The target is 7-carboxy-7-deazaguanine synthase from Bacillota.

Target sequence: MPVAYLQEIFSSVQGEGPYVGCRQVFIRFAGCNWCCAYCDTPTEPQPATCVVEKSPGYRDFVNLANPMTPGQVAEIIRQYYNLSWHHSVSLTGGEPLLHTEYIKDLIKHLPSTRRGIFLETNGTLPDRLTEVITGIDIISMDVKLSSATGTPTPWDLHRHFIKVARQRELYVKIVVTAETKVEELQKAGELLQELAPQAVLVLQPVTPNCGVIAPPVSRVLYLQEQALKIIKNVRIIPQTHLMMGQL

Starting binder sequence: GVDLSYYSPDSPYGLSYLVYQASMVAARLRRRRRRRRRSRSSGSSRDRLVLELLLKYGDKAMDMESEELLAFIKKHGLSPEDFYDFLRRQ

Predicted structure:
Amino acid sequence: MPVAYLQEIFSSVQGEGPYVGCRQVFIRFAGCNWCCAYCDTPTEPQPATCVVEKSPGYRDFVNLANPMTPGQVAEIIRQYYNLSWHHSVSLTGGEPLLHTEYIKDLIKHLPSTRRGIFLETNGTLPDRLTEVITGIDIISMDVKLSSATGTPTPWDLHRHFIKVARQRELYVKIVVTAETKVEELQKAGELLQELAPQAVLVLQPVTPNCGVIAPPVSRVLYLQEQALKIIKNVRIIPQTHLMMGQL
Amino acid sequence: GVDLSYYSPDSPYGLSYLVYQASMVAARLRRRRRRRRRSRSSGSSRDRLVLELLLKYGDKAMDMESEELLAFIKKHGLSPEDFYDFLRRQ
Repeated sequence: MPVAYLQEIFSSVQGEGPYVGCRQVFIRFAGCNWCCAYCDTPTEPQPATCVVEKSPGYRDFVNLANPMTPGQVAEIIRQYYNLSWHHSVSLTGGEPLLHTEYIKDLIKHLPSTRRGIFLETNGTLPDRLTEVITGIDIISMDVKLSSATGTPTPWDLHRHFIKVARQRELYVKIVVTAETKVEELQKAGELLQELAPQAVLVLQPVTPNCGVIAPPVSRVLYLQEQALKIIKNVRIIPQTHLMMGQL
Repeated sequence: GVDLSYYSPDSPYGLSYLVYQASMVAARLRRRRRRRRRSRSSGSSRDRLVLELLLKYGDKAMDMESEELLAFIKKHGLSPEDFYDFLRRQ
């Protein structure tokens, strides 16, 4: 029986990407192949408890023991939420694809939603995606640009990830900053035009926080124009959850 | 230590996973060196070669397909095991 360490479970609106405003149950996995091993500020890959908001928006959190089985999670979701009118269940966190055996079993336990399973991923684990792709309905793929992170963007891993992900509805989301280079967006656009030309490329202006400055509107529009020369579906969508005070 | 429990040498992307993770570590180490004096000793000679290749060619390496990447690291005197060992020692 597979288990996983989960950070939180809650029902809320999606605040990023083209599904902003859709109602989802979020299951946030602990652990990431990008952040956990390489940050100067450690994150807990095995938290002792999972934080669950019982009543959406009421901040009535309870702490449940980790690790959790898929059956336990499905029962929590059935007890607190009604999935039948939710758009989807969002598998998010650090990197959900580190937990493919758990995800396969979890999907079997979850009640139906209107659009099924929504995967938020950093797009770096194509063979892990292959293991679960038949159970996933919508894929939100983050591409982190080297101008934003100071680390090389794994374009080849992203290329192979898109080859698998295009079997389902796929969109790519890129946080853009004052340092974003046109060439980085051109590369992302070229991969999508070649491999998934109907996919939406979302440009998300960085939210001003922790000393990061949002790019001026003129720069964001210019970046969009350069991407639109390559792929037809480019949208600027800022994150909305801070405006609403959501978790 | 870097958690490599999800790594499989049988994956067609195994080397790409190792090099990608190593490139993130190399970028972190570069930032730390810019903040610190140069009195720190380095790790093994193999680790130094891995670090040097990634700091010089990391962007190029991350755009290579697996077979090209393997040939590239071999041309520089390195093997997939050198990247695994580099990560394990971090």

All structures here, and all gains, losses and ties in stability, are computed estimates rather than measurements.

## Trial 1

With the starting binder as the reference, what does Y6W+S23Y do by enlarging a loop residue and a helix 1 residue?

Result: The pair is predicted to destabilize the complex greatly and is discarded. In the reference, binder Tyr6 rests against target Asn33, Leu98 and Leu125, and binder Ser23 against target Pro152. The mutant cannot be placed reliably on the target. Crowding is plausible, but neither mutation can be singled out.

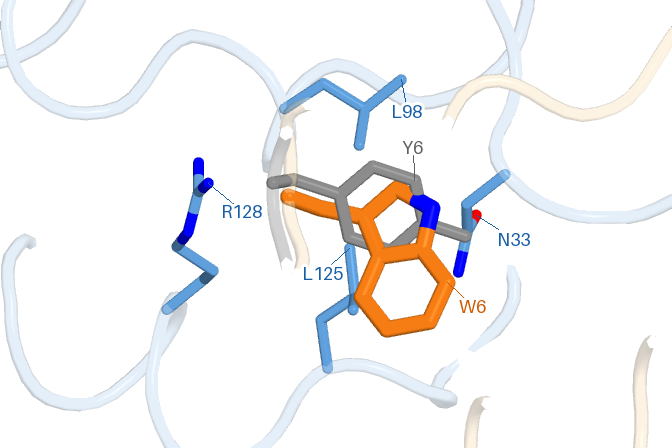
Y6W near target Asn33, Leu98, Leu125 and Arg128, with the old side chain gray, the new one orange and target residues blue. Dashes in these pictures mark polar contacts in a single prediction; the text goes by what most predictions agree on, which may be fewer bonds.

## Trial 2

How does Y6F+S16K+S23N fare, removing a hydroxyl from the loop and adding a charge and an amide to helix 1?

Result: Strong destabilization is predicted, so the reference stays. Binder Phe6 keeps the tyrosine's partners. Binder Lys16 retains the serine's contact with target Leu157 and adds a salt bridge to target Asp156, while binder Asn23 only grazes target Pro152. Elsewhere, binder Tyr20 leaves target Thr124, and binder Met62 loses its backbone hydrogen bonds to target Trp155 and Asp156. These losses may outweigh the new salt bridge.

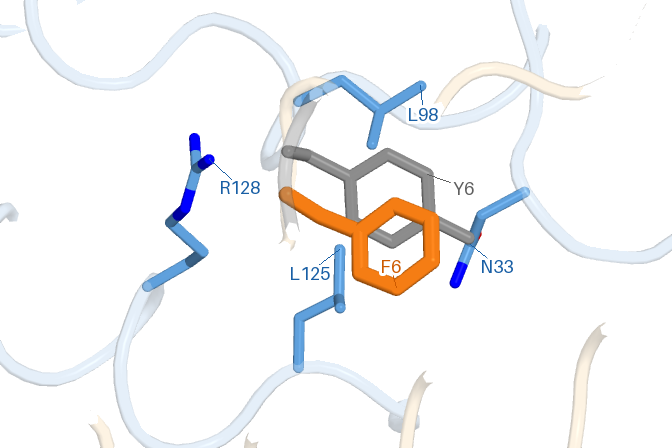
Y6F beside target Asn33, Leu98, Leu125 and Arg128.

## Trial 3

What follows from S23W+A27L+E65D, which enlarges two helix 1 side chains and shortens an acidic loop residue?

Result: The combination is predicted to destabilize the complex severely and is dropped. Binder Ser23 and Ala27 originally lie against target Pro152 and Thr151, respectively, and binder Glu65 sits near the like-charged target Asp156. No dependable arrangement emerges for the mutant. The larger helix residues may not fit, and aspartate keeps the negative charge.

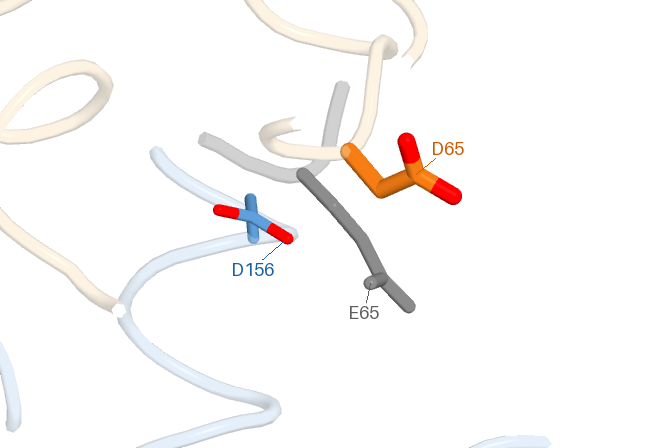
E65D with target Asp156.

## Trial 4

What happens when Y20N+Q21L makes one helix 1 position more polar and its neighbor nonpolar?

Result: The complex is predicted to be far less stable, and the reference is unchanged. Binder Tyr20 normally nestles among target Trp34, Thr124, Pro154 and Leu157, while binder Gln21 hydrogen-bonds to the backbone of target Asn33. The mutant's placement is uncertain. Asparagine probably covers this largely nonpolar patch poorly, and a leucine side chain cannot form the hydrogen bond, so either could contribute.

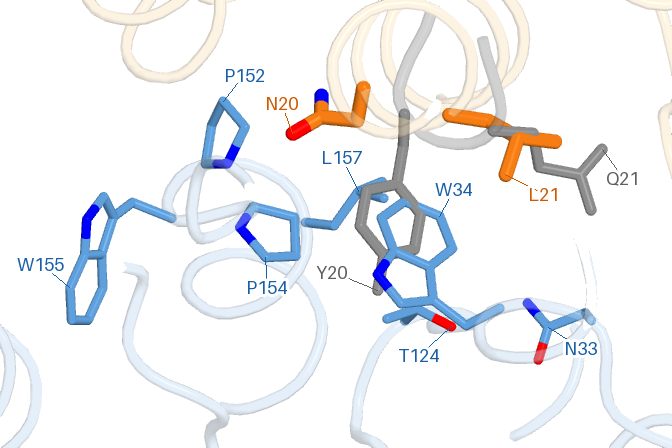
Y20N+Q21L among target Asn33, Trp34, Thr124, Pro154 and Leu157.

## Trial 5

How do the two loop mutations in V2L+M64N affect the complex?

Result: They are predicted to destabilize it sharply, and neither is kept. Binder Val2 has no lasting target contact, and binder Met64 merely brushes target Asp156. The mutant has no trustworthy bound structure, and the original contacts do not explain so large a loss.

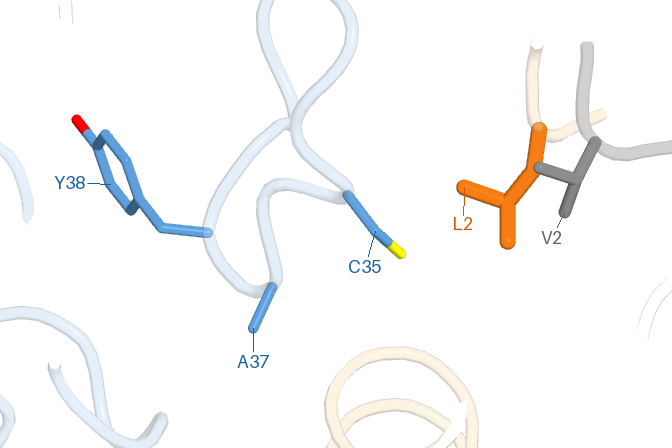
V2L with target Cys35, Ala37 and Tyr38.

## Trial 6

What does Q21L+M24F+M64W do, placing leucine and phenylalanine in helix 1 and tryptophan in a loop?

Result: A large predicted destabilization leaves the reference in place. Beforehand, binder Gln21 bonds to the backbone of target Asn33, binder Met24 lies against target Trp34 and Thr151, and binder Met64 skims target Asp156. The new contacts cannot be assigned with confidence. A lost hydrogen bond or either bulky ring could be responsible.

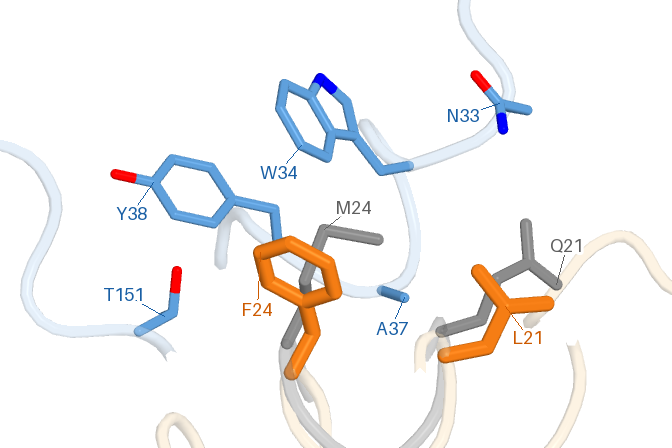
Q21L+M24F near target Asn33, Trp34, Ala37, Tyr38 and Thr151.

## Trial 7

What is the effect of S23N+M24V, which puts an amide beside a short, branched side chain in helix 1?

Result: This pair is predicted to stabilize the complex, and the mutant becomes the reference. Binder Asn23 keeps the serine's contact with target Pro152, and binder Val24 meets target Trp34 and Thr151 as methionine does. Binder Met62 loses its contact with target Pro152. Valine may cover the same surface with less flexibility to lose on binding, but the two mutations are not tested separately.

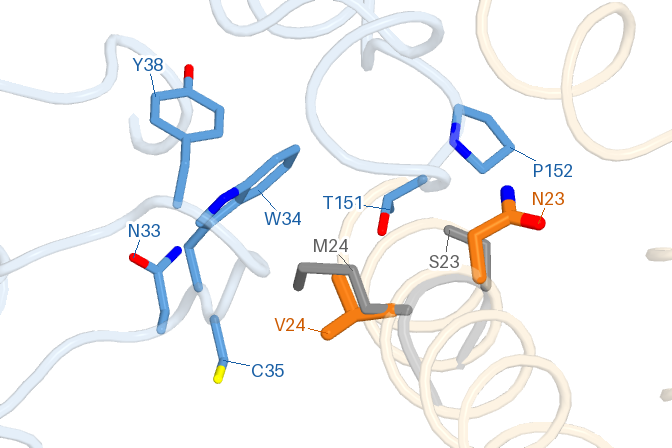
S23N+M24V beside target Trp34, Thr151 and Pro152.

## Trial 8

How does the new reference respond to Y20L, an aromatic-to-aliphatic change in helix 1?

Result: Stabilization is predicted, so Y20L joins S23N+M24V in the reference. Binder Leu20 touches the same target residues as tyrosine: Trp34, Thr124, Pro154 and Leu157. Binder Gln21 gains packing against target Asn33, while binder Val24 loses it against target Thr151. This lone mutation suggests that the patch prefers a wholly nonpolar side chain, perhaps because burying a hydroxyl is costly.

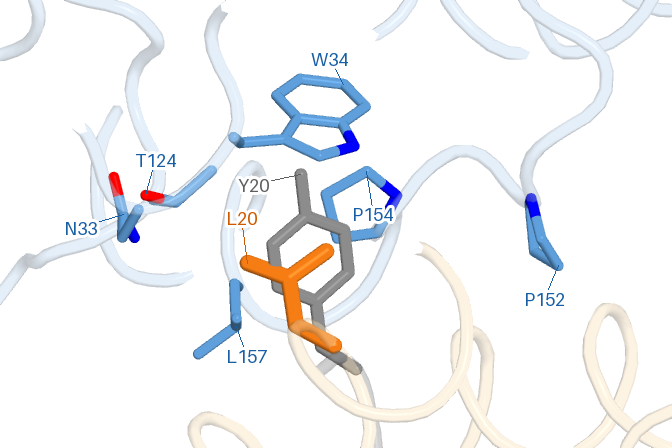
Y20L among target Trp34, Thr124, Pro154 and Leu157.

## Trial 9

What does an aromatic ring introduced into helix 2 by L53F do?

Result: Predicted stability is essentially unchanged, and the mutation is not adopted here. Neither leucine nor phenylalanine at binder position 53 makes sustained contact with the target, which fits a neutral outcome.

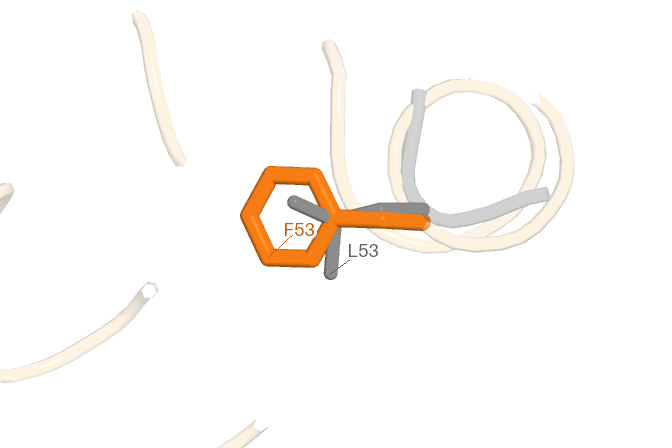
L53F, with no target residue close enough to draw.

## Trial 10

What happens when M64Y alone replaces a flexible loop side chain with an aromatic one?

Result: It is predicted to destabilize the complex heavily and is rejected. Binder Tyr64, like methionine, hardly reaches target Asp156, and binder Arg28 even gains packing and a salt bridge with target Asp40. The contacts do not account for the loss. One possibility is that methionine supports the local shape of the binder.

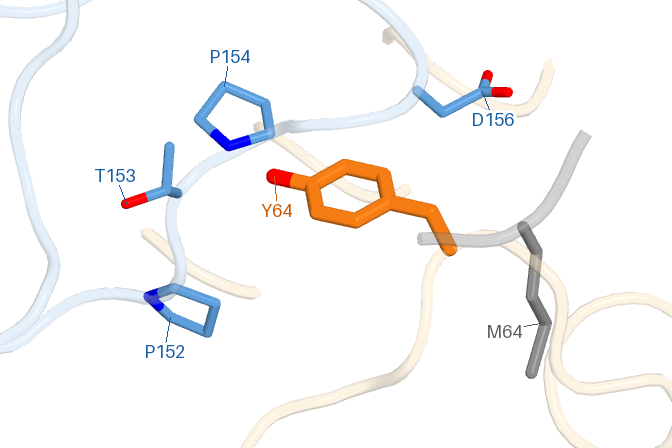
M64Y near target Pro152, Thr153, Pro154 and Asp156.

## Trial 11

How does G14L+L20F+L53F fare, with two mutations in helix 1 and one in helix 2?

Result: Together they are predicted to stabilize the complex, and all three enter the reference. Binder Phe20 keeps the leucine's target partners, Trp34, Thr124, Pro154 and Leu157, while binder positions 14 and 53 form no persistent target contacts before or after. Binder Tyr7 replaces binder Tyr6 against target Leu125, and binder Met62 gains contact with target Thr153.

Phenylalanine at position 20 offers a broad surface without a hydroxyl, and replacing glycine may steady the helix. Both are inferences, since only L53F has been tried alone, with a neutral result.

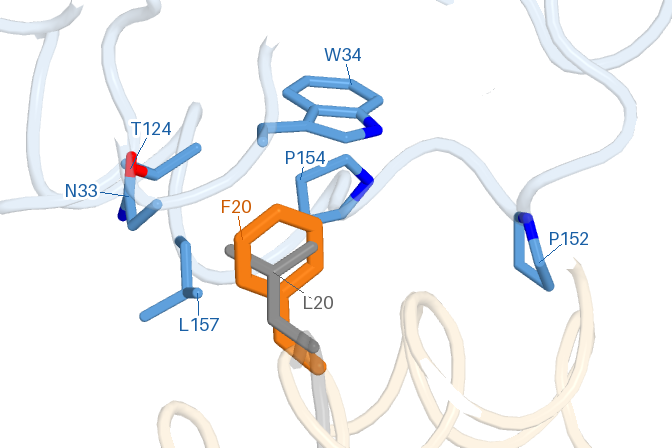
L20F among target Trp34, Thr124, Pro154 and Leu157.

## Trial 12

What comes of lengthening two acidic side chains in helix 2 with D59E+D63E?

Result: The pair is predicted neither to stabilize nor to destabilize the complex appreciably, so the reference stands. Binder Glu59 stays against target Pro152 and adds a hydrogen bond to target Ser146. Binder Glu63 preserves the salt bridge to target Lys187 and also reaches target Trp155. Binder Glu65 is no longer close to the like-charged target Asp156. The cost of ordering longer side chains may offset these apparent gains.

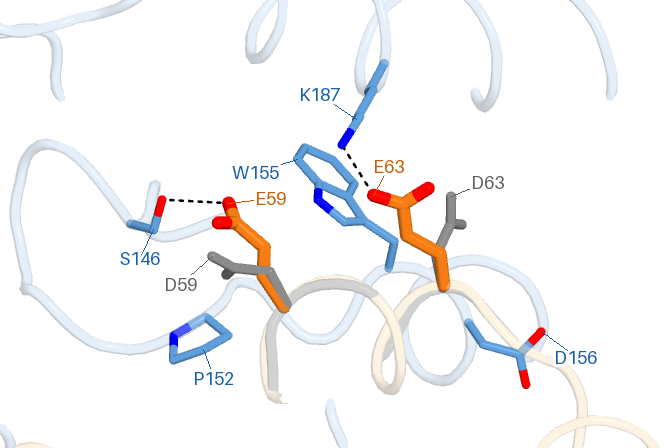
D59E+D63E with target Ser146, Pro152, Trp155, Asp156 and Lys187.

## Trial 13

What does Y13L+V24A+E65D do by trimming two loop residues and one in helix 1?

Result: The complex is predicted to be about as stable as before, and the mutations are set aside. Binder Leu13 retains target Pro126 and His160 but loses target Asp127. Binder Ala24 only skims target Trp34, Cys35 and Thr151, and binder Asp65 scarcely meets target Asp156, perhaps easing repulsion.

Binder Tyr6 gains packing with target Arg128, and binder Tyr7 a hydrogen bond to target Asn33, while binder Tyr17 and Met62 lose target Leu125 and Thr153, respectively. Gains and losses may cancel.

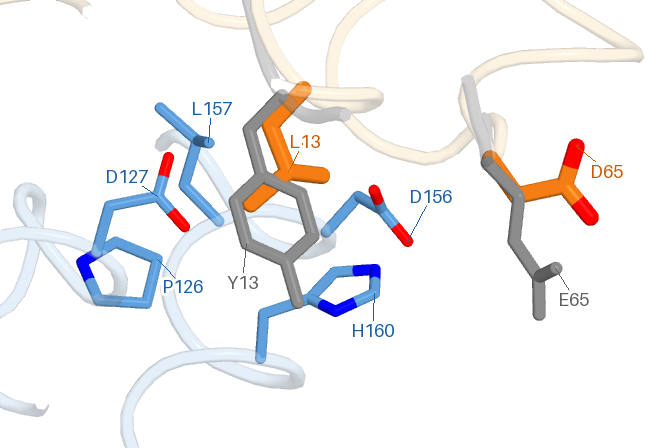
Y13L+E65D with target Pro126, Asp127, Asp156, Leu157 and His160.

## Trial 14

How does removing a positive charge from helix 1 with R32I affect the complex?

Result: No clear shift in stability is predicted, and the reference keeps arginine. Binder Arg32 has only a glancing contact with target Asp40, and isoleucine has no regular partner. Binder Arg31 loses its packing and hydrogen bond with target Ala37, which suggests that these contribute little.

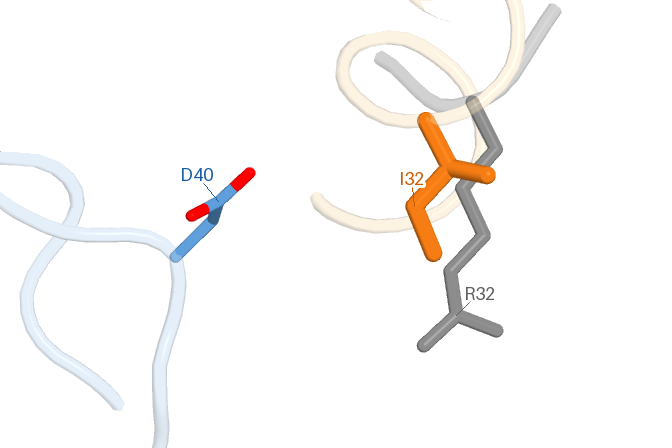
R32I with target Asp40.

## Trial 15

What happens when Y6M exchanges a ring in the loop for a flexible thioether?

Result: Predicted stability holds about level, so the reference is retained. Binder Met6 keeps the tyrosine's contact with target Leu98, adds one with target Asn33, and hydrogen-bonds through its backbone to target Arg128. A ring appears unnecessary here, though the extra contacts bring no evident benefit.

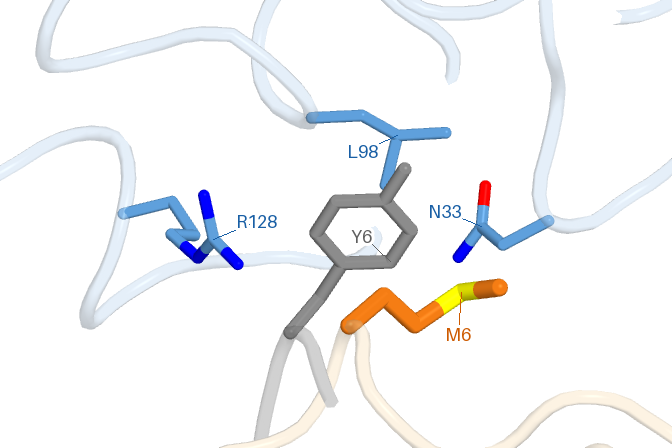
Y6M beside target Asn33, Leu98 and Arg128.

## The overall best design

The reference from trial 11 carries G14L+Y20F+S23N+M24V+L53F and is predicted to form a far more stable complex than the starting binder.

Final sequence: GVDLSYYSPDSPYLLSYLVFQANVVAARLRRRRRRRRRSRSSGSSRDRLVLEFLLKYGDKAMDMESEELLAFIKKHGLSPEDFYDFLRRQ

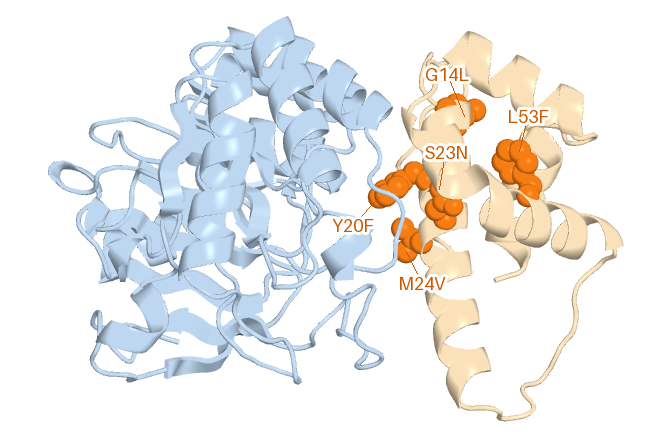
The whole final complex, with the target pale blue, the binder pale orange and side chains that differ from the start as orange spheres.

## What this target wants

The predictions favor a nonpolar side chain at binder position 20, leucine or phenylalanine, against target Trp34, Thr124, Pro154 and Leu157. They also favor compact residues along the same helix: binder Asn23 against target Pro152, binder Val24 against target Trp34 and Thr151, and binder Ala27 against target Thr151. Binder tyrosines 6, 7, 13 and 17 cover the surface around target Leu98, Leu125 and Pro126, although designs with methionine at 6 or leucine at 13 fare similarly.

Polar contacts surround this packing. The backbone of binder Met62 pairs with that of target Trp155 and Asp156, and binder Ser11 hydrogen-bonds to target Asp127. Binder Arg35 and Asp63 form salt bridges with target Asp40 and Lys187, respectively.

The predictions favor keeping binder Met64, since every replacement tried accompanies a large loss, including tyrosine alone. They also argue against Trp6, Lys16, Asn20, Leu21, Leu27 and aromatic residues at 23 or 24 in the binder, though this evidence comes only from combined mutations. Extra salt bridges or hydrogen bonds do not by themselves ensure greater predicted stability.